# Reading the interface between a minibinder and DpiA

The target is DpiA, a transcriptional regulatory protein from Escherichia coli O6:H1.

Target sequence: MTAPLTLLIVEDETPLAEMHAEYIRHIPGFSQILLAGNLAQARMMIERFKPGLILLDNYLPDGRGINLLHELVQAHYPGDVVFTTAASDMETVSEAVRCGVFDYLIKPIAYERLGQTLTRFRQRKHMLESIDSASQKQIDEMFNAYARGEPKDELPTGIDPLTLNAVRKLFKEPGVQHTAETVAQALTISRTTARRYLEYCASRHLIIAEIVHGKVGRPQRIYHSG

Starting binder, 73 residues: SEAEQEAFLERMAREIQEKARALRRAGAPEEEIDDAFEGREERAQGRLSPLERLAILLRQYQNLREAFRRMNQ

The predicted pose of the binder on its target:
């Protein structure tokens, strides 16, 4: 269960803002999408609606988005910012990084790259809502989710790339569900081995692990492609 | 609805064409305008999902906006 999330897009060209909003509507988890055509509108909407995420362009008719970012940092605003700018504006990039933006996107923004950013944001938010107390492992996972858009090259000891690929192929079709037992049977491996690979895939957000409470017995862990 | 989504995509396509015409009126070379569309044929787009079509329109619009910026420098 996730809290409703309001997203604010700050972009002065209306067709572009509308197209970004339309794309984001296909991503689950954003209950409200607001558009601001300038910084004055953005400030009013931030005050009124308290968006949890702001997509902020740097060049706007009434000033620069980097100045709004500084205002939000000084005010300790709890929402996050994804900053966008042209590739030639590397001084602004450095400044935004120092301000702690969630992500930074170079225009022209590819929709897949934007989708990756929004997925990572939802995952981080979900993790934060589920933490009662911090452990070092949870903190490390939080920083990995915040900082990354892609997997590491190196596999842990005990994870064979061929077996990992075989497990992942079982989830190739949308809506597929498996358990450690069904994967073990499908690949002719032990249940313990299957669980190890499934938990690895779940920890890397390649599949989704859930606990299902059946009428018959104790809870069962299922894995699905999402 | 599916009809509303199609109408939105058609409206955005018209916005992109108008921006291209404005860029041409401003004196941009036809080659630069063609580059903004990245060689995407309209009939090939008819086999794409609505989300794939949206991604193409987003990129084309952004390319045209950048071309305007280059002309104004």
């Amino acid at each position: 269960m996730t809290a409703p999330l309001t997203l604010l897009i700050v972009e002065d060209e209306t067709p572009l803002a509308e197209m970004h909003a339309e794309y984001i509507r296909h991503i689950p988890g954003f209950s409200q999408i607001l558009l601001a055509g300038n910084l004055a509108q953005a400030r009013m909407m931030i005050e009124r609606f308290k968006p949890g995420l702001i997509l902020l362009d740097n060049y706007l008719p009434d000033g620069r988005g980097i100045n709004l970012l500084h205002e939000l940092v000084q005010a300790h605003y709890p929402g996050d910012v994804v900053f966008t700018t042209a590739a030639s504006d590397m001084e602004t990039v450095s400044e935004a990084v120092r301000c702690g933006v969630f992500d930074y996107l170079i225009k022209p923004i590819a929709y897949e790259r934007l989708g990756q950013t929004l997925t990572r944001f939802r995952q981080r938010k979900h993790m934060l809502e589920s933490i009662d107390s911090a452990s070092q492992k949870q903190i490390d996972e939080m920083f990995n989710a915040y900082a990354r858009g892609e997997p590491k090259d190196e596999l842990p000891t005990g994870i064979d790339p061929l077996t990992l690929n075989a497990v992942r192929k079982l989830f190739k079709e949308p809506g597929v569900q498996h358990t450690a037992e069904t994967v073990a049977q499908a690949l002719t491996i032990s249940r313990t081995t299957a669980r190890r690979y499934l938990e690895y895939c779940a920890s890397r957000h390649l599949i989704i692990a859930e606990i299902v409470h059946g009428k018959v017995g104790r809870p069962q862990r299922i894995y699905h492609s999402g | 609805s599916e009809a509303e989504q199609e109408a939105f995509l058609e409206r955005m396509a018209r916005e992109i064409q108008e921006k291209a015409r404005a860029l041409r009126r401003a004196g941009a070379p036809e080659e630069e305008i063609d580059d903004a569309f990245e060689g995407r044929e309209e009939r090939a787009q008819g086999r794409l999902s609505p989300l794939e079509r949206l991604a193409i329109l987003l990129r084309q619009y952004q390319n045209l906006r950048e071309a305007f910026r280059r002309m104004n420098q």

The site centres on a target helix bearing Pro15, Leu16, Met19 and Tyr23, flanked by acidic residues and the stretch from Pro108 to Tyr111. The starting binder meets it with helices 1 and 4. All structures here are predicted, and every binding outcome is computed from them rather than measured. Each mutant changes the binder, working from the best design so far.

## Met12→Leu and Glu15→Leu

Basically, this pair pushes predicted binding downward. Binder Met12 touches target Pro15 and Met19, whereas Leu12 reaches only Met19. Position 15 stays against target Pro15. The binder shifts and loses salt bridges to target Glu13 and Glu18, which may contribute to the decline. Neither change is kept.

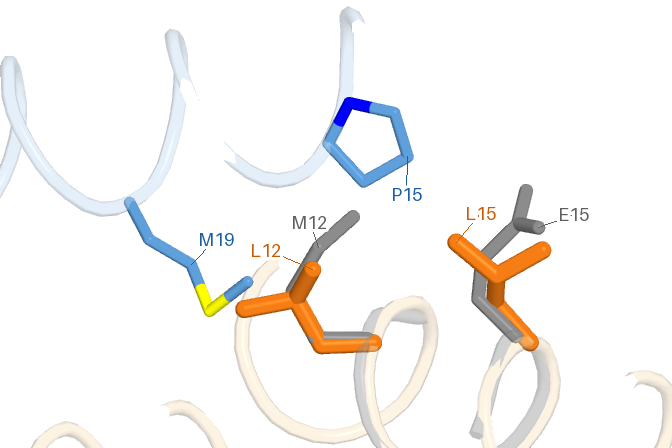
Met12→Leu and Glu15→Leu beside target Pro15 and Met19, with old side chains gray, new ones orange and target residues blue. Each close-up shows one of several predicted models, with close polar atoms joined by dashes; the text goes by what most predictions agree on, which may be fewer bonds.

## Glu2→Ala, Met12→Ile, Ala13→Leu and Ala44→Ser

These changes render the modelled binder neither more nor less potent. Binder Ile12 preserves methionine's contacts with target Pro15 and Met19, and the other positions have no lasting target partners. A shift in pose trades some contacts for others, and the starting design stays.

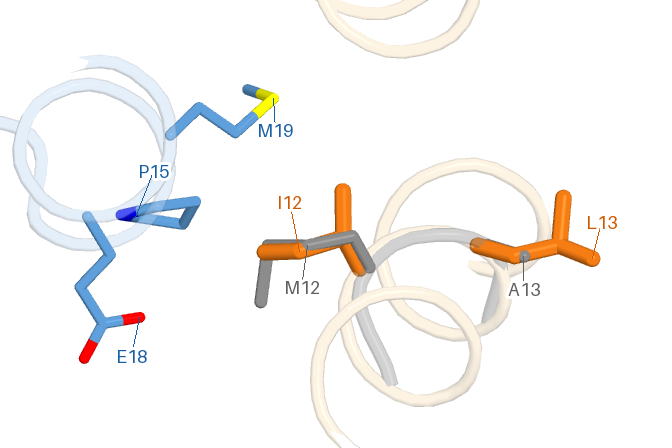
Met12→Ile and Ala13→Leu near target Pro15, Glu18 and Met19.

## Ile33→Val

Let's talk about Ile33→Val. It leaves predicted binding about the same. Neither side chain at this helix 2 position steadily touches the target, so losing a methyl group plausibly costs little. The mutant is set aside.

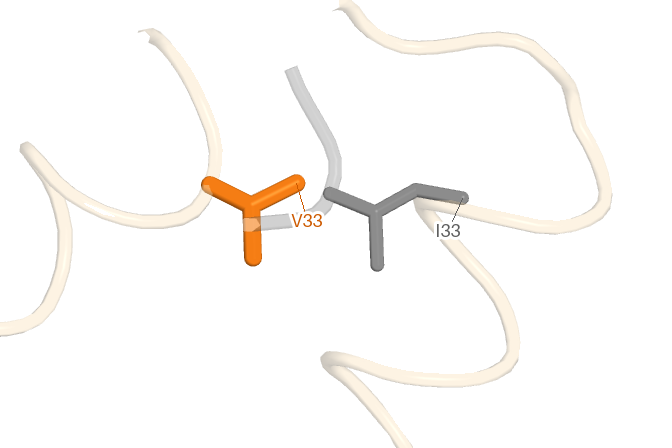
Ile33→Val, with no target residue close enough to draw.

## Gly39→Arg, Leu51→Ile, Leu58→Pro and Arg59→Ile

If these changes were made, binding would be expected to stay roughly level. Binder position 51 leaves target Tyr23 and His26, and position 58 leaves target Met19 and His20. Binder Ile59 settles against target Pro108, while position 39 has no steady partner.

Proline tends to disrupt helices, and this mutant docks differently, so the tie does not show that the leucines are dispensable in the original pose. Nothing carries forward.

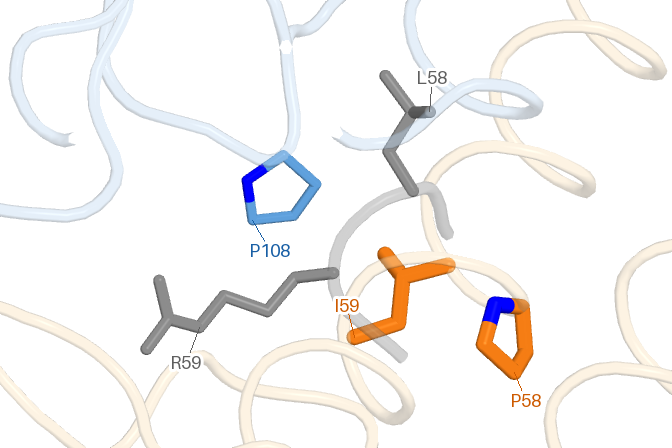
Leu58→Pro and Arg59→Ile with target Pro108.

## Glu2→Ala

Glu2→Ala likely leaves complex formation unaffected, according to the prediction. Position 2 stays off the interface. The binder shifts and helix 2 gains hydrogen bonds to target Ser190, Thr192 and Thr193, without evident benefit. The starting design remains the best so far.

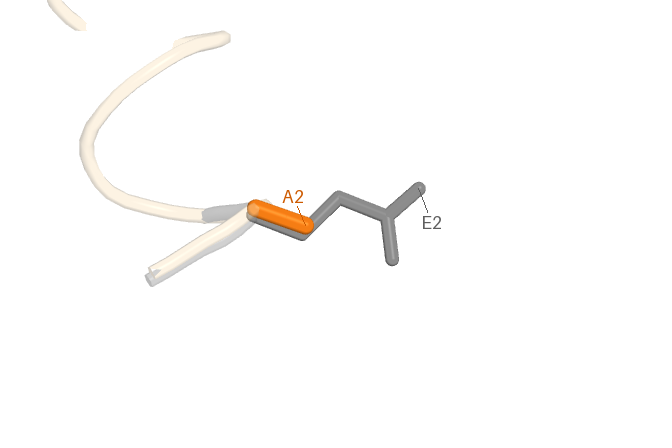
Glu2→Ala, with no target residue near enough to show.

## Leu58→Val

Basically, Leu58→Val pushes predicted binding upward. On binder helix 4, leucine lies against target Met19 and His20, while valine meets Met19 and Tyr111. As the pose shifts, target Tyr111 trades binder Ala55 for Leu54, and binder Gln62 adds packing against target Ile109. The shorter side chain may let the helix seat better. Val58 is kept.

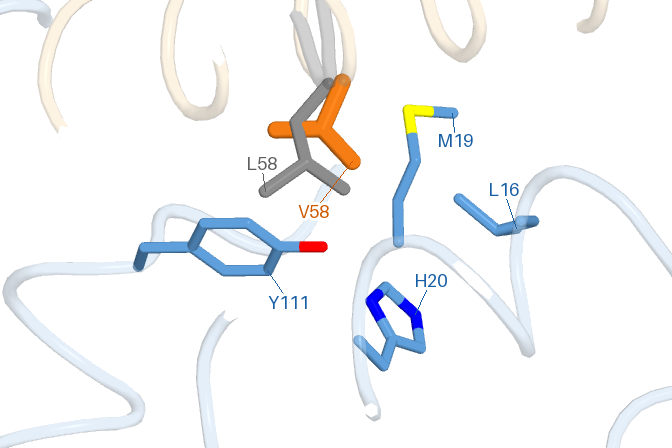
Leu58→Val among target Leu16, Met19, His20 and Tyr111.

## Met12→Phe and Gln62→Ile

This pair renders the binder less potent in the prediction. Binder Phe12 retains target Pro15 and Met19 and adds Glu18. Binder Ile62, however, loses glutamine's packing against target Leu16, Pro108 and Ile109, and its hydrogen bond to the Ile109 backbone.

Isoleucine's side chain cannot form that bond, making it a reasonable suspect, but the paired changes and a different pose leave the cause open. Both are dropped.

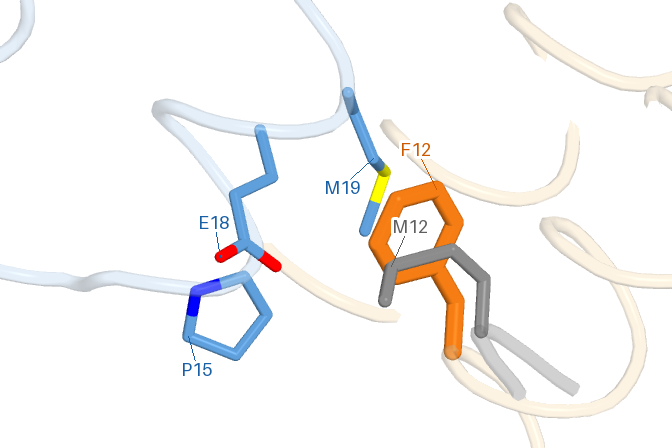
Met12→Phe beside target Pro15, Glu18 and Met19.

## Glu15→Ile and Val58→Ser

Let's talk about Glu15→Ile with Val58→Ser. Together they help predicted binding. Binder Ser58 gives up valine's contact with target Met19 but stays against Tyr111 and adds a hydrogen bond to it. Binder Ile15 touches target Pro15 as glutamate does, offering that ring a nonpolar partner and removing negative charge near an acidic patch. Either change could explain the gain, and both carry forward.

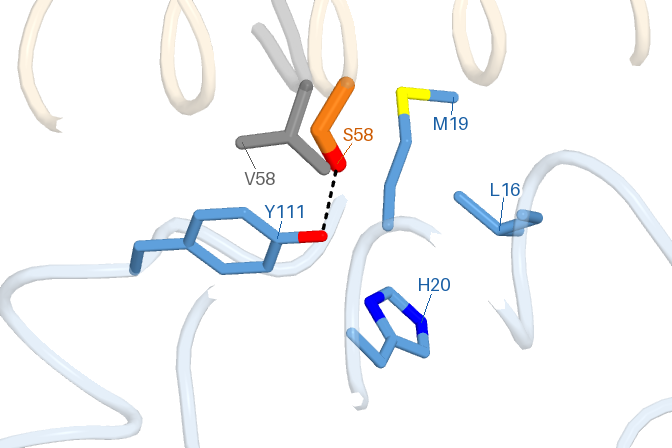
Val58→Ser among target Leu16, Met19, His20 and Tyr111.

## Ile15→Ala, Gln45→Pro, Glu52→Gln and Arg59→Ile

If this set were introduced, expected binding would be largely untouched. Binder Ala15 still reaches target Pro15, hinting that bulk is optional there. Binder Ile59 rests on target Pro108, which arginine only grazes, and positions 45 and 52 have no steady partners. A salt bridge to target Asp57 appears as one to Glu18 disappears. The set is not kept.

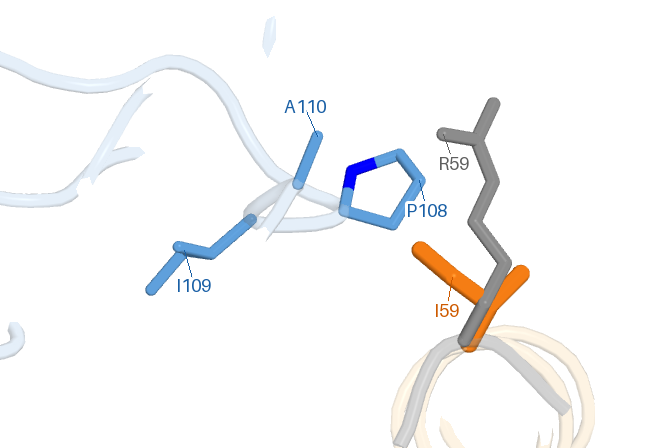
Arg59→Ile near target Pro108, Ile109 and Ala110.

## Ile33→Val, Phe37→Leu, Arg43→Leu and Ala55→Ser

This combination is predicted to favor complex formation slightly. Binder Ala55 lies against target Tyr111 in the best design so far, whereas serine only brushes it. The other three positions have no steady target contact.

These local contacts don't explain the gain. It may come from a shift that brings binder Pro29 against target Pro219 and Gln220, and binder Glu31 against target Arg191. All four changes are kept.

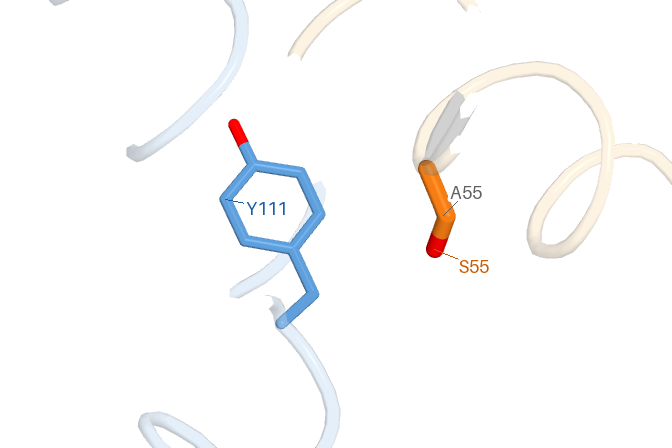
Ala55→Ser beside target Tyr111.

## Ser58→Phe and Gln62→Ala

Basically, these changes push predicted binding sharply downward. Binder Phe58 loses serine's hydrogen bond to target Tyr111, although it spreads across Leu16, Met19, His20, Pro108, Ile109 and Tyr111. Binder Ala62 loses the bond to the target Ile109 backbone and scarcely reaches Pro108.

Touching more residues need not mean fitting better. The ring may displace helix 4 just as alanine removes an anchor, though their effects cannot be separated. Neither is kept.

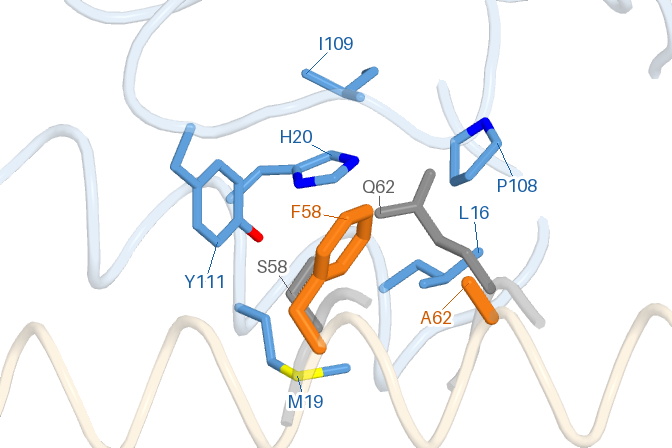
Ser58→Phe and Gln62→Ala with target Leu16, Met19, His20, Pro108, Ile109 and Tyr111.

## Asp35→Trp

Asp35→Trp renders the modelled binder neither more nor less potent. On binder helix 2, aspartate forms salt bridges with target Arg191 and Arg195, while tryptophan leans on Arg218 and Pro219. In the shifted pose, binder Glu38 pairs with target Arg195, perhaps compensating. Asp35 stays.

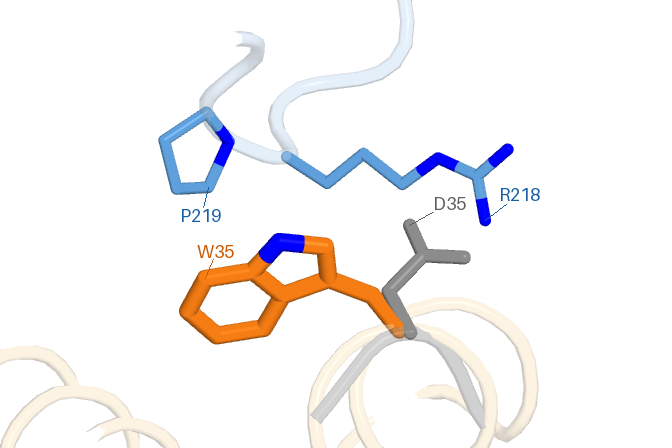
Asp35→Trp beside target Arg218 and Pro219.

## Leu54→Arg

Let's talk about Leu54→Arg. It hurts predicted binding badly. Binder Leu54, on helix 4, nestles among target Met19, Glu22, Tyr23 and Tyr111, while arginine touches only Glu22 and His26. A charged group probably suits this largely nonpolar pocket poorly, even with a glutamate nearby. Leu54 stays.

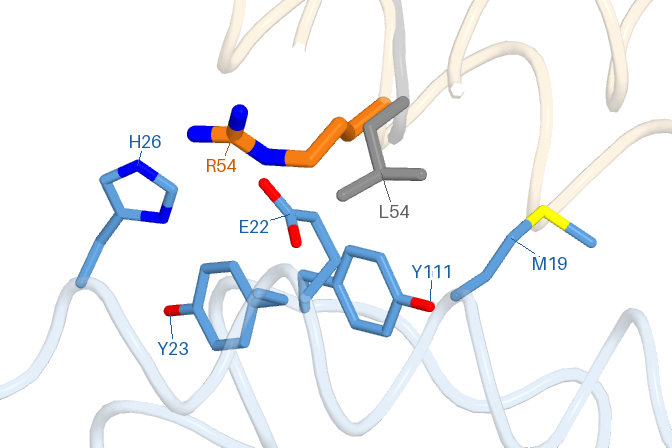
Leu54→Arg with target Met19, Glu22, Tyr23, His26 and Tyr111.

## Phe8→Met and Tyr61→His

If both changes were made, the model suggests binding would be compromised. Binder Met8 keeps phenylalanine's partners, target Glu18, Met19 and Glu22. Binder His61 retains the hydrogen bond to target Glu13 and contact with Met19, but loses Pro15 and Leu16. The smaller ring's reduced coverage is a plausible cause, although Met8 may contribute. Both are dropped.

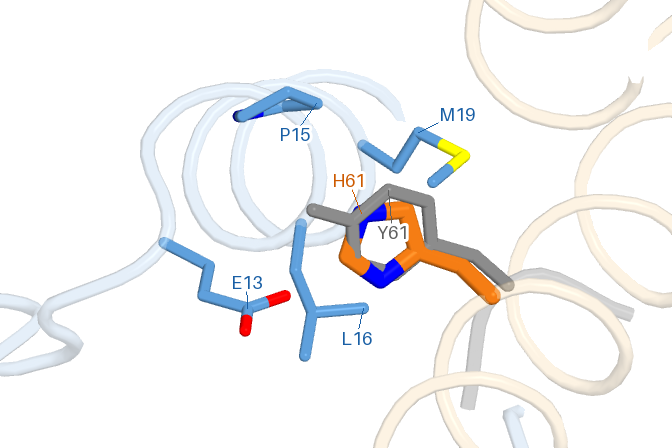
Tyr61→His near target Glu13, Pro15, Leu16 and Met19.

## What DpiA wants from a binder

The best design overall carries Glu15→Ile, Ile33→Val, Phe37→Leu, Arg43→Leu, Ala55→Ser and Leu58→Ser. Its predicted binding is far better than the start's, and its interface is modelled with confidence.

Final sequence: SEAEQEAFLERMARIIQEKARALRRAGAPEEEVDDALEGREELAQGRLSPLERLSILSRQYQNLREAFRRMNQ

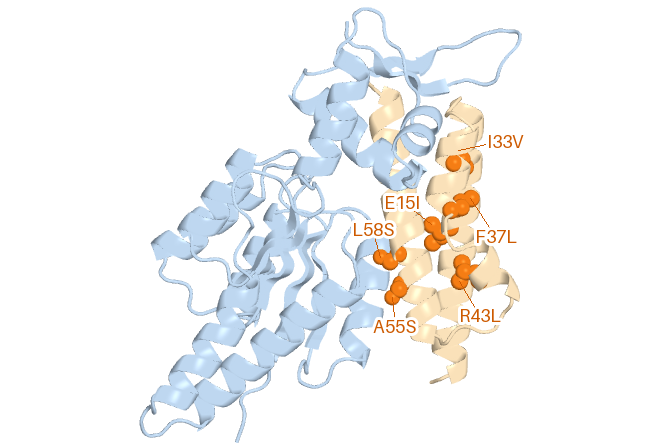
The whole final complex, with the target pale blue, the binder pale orange and side chains that differ from the start as orange spheres.

The predictions favor an interface built around binder helix 4. Position 54 suits a nonpolar leucine among target Met19, Tyr23 and Tyr111. Position 58 suits something small: valine outperforms leucine, and serine can hydrogen-bond to target Tyr111. Evidence from paired changes supports keeping binder Tyr61 over target Pro15 and Leu16, and binder Gln62 bonded to the target Ile109 backbone.

On binder helix 1, the favored design uses nonpolar Phe8, Met12 and Ile15 to cover target Pro15 and Met19. Acidic residues on helix 2 meet target arginines, though binder Asp35 appears replaceable.

The predictions argue most directly against arginine at position 54. They also disfavor combinations that put a bulky ring at 58, shrink the ring at 61 or remove the hydrogen-bonding side chain at 62.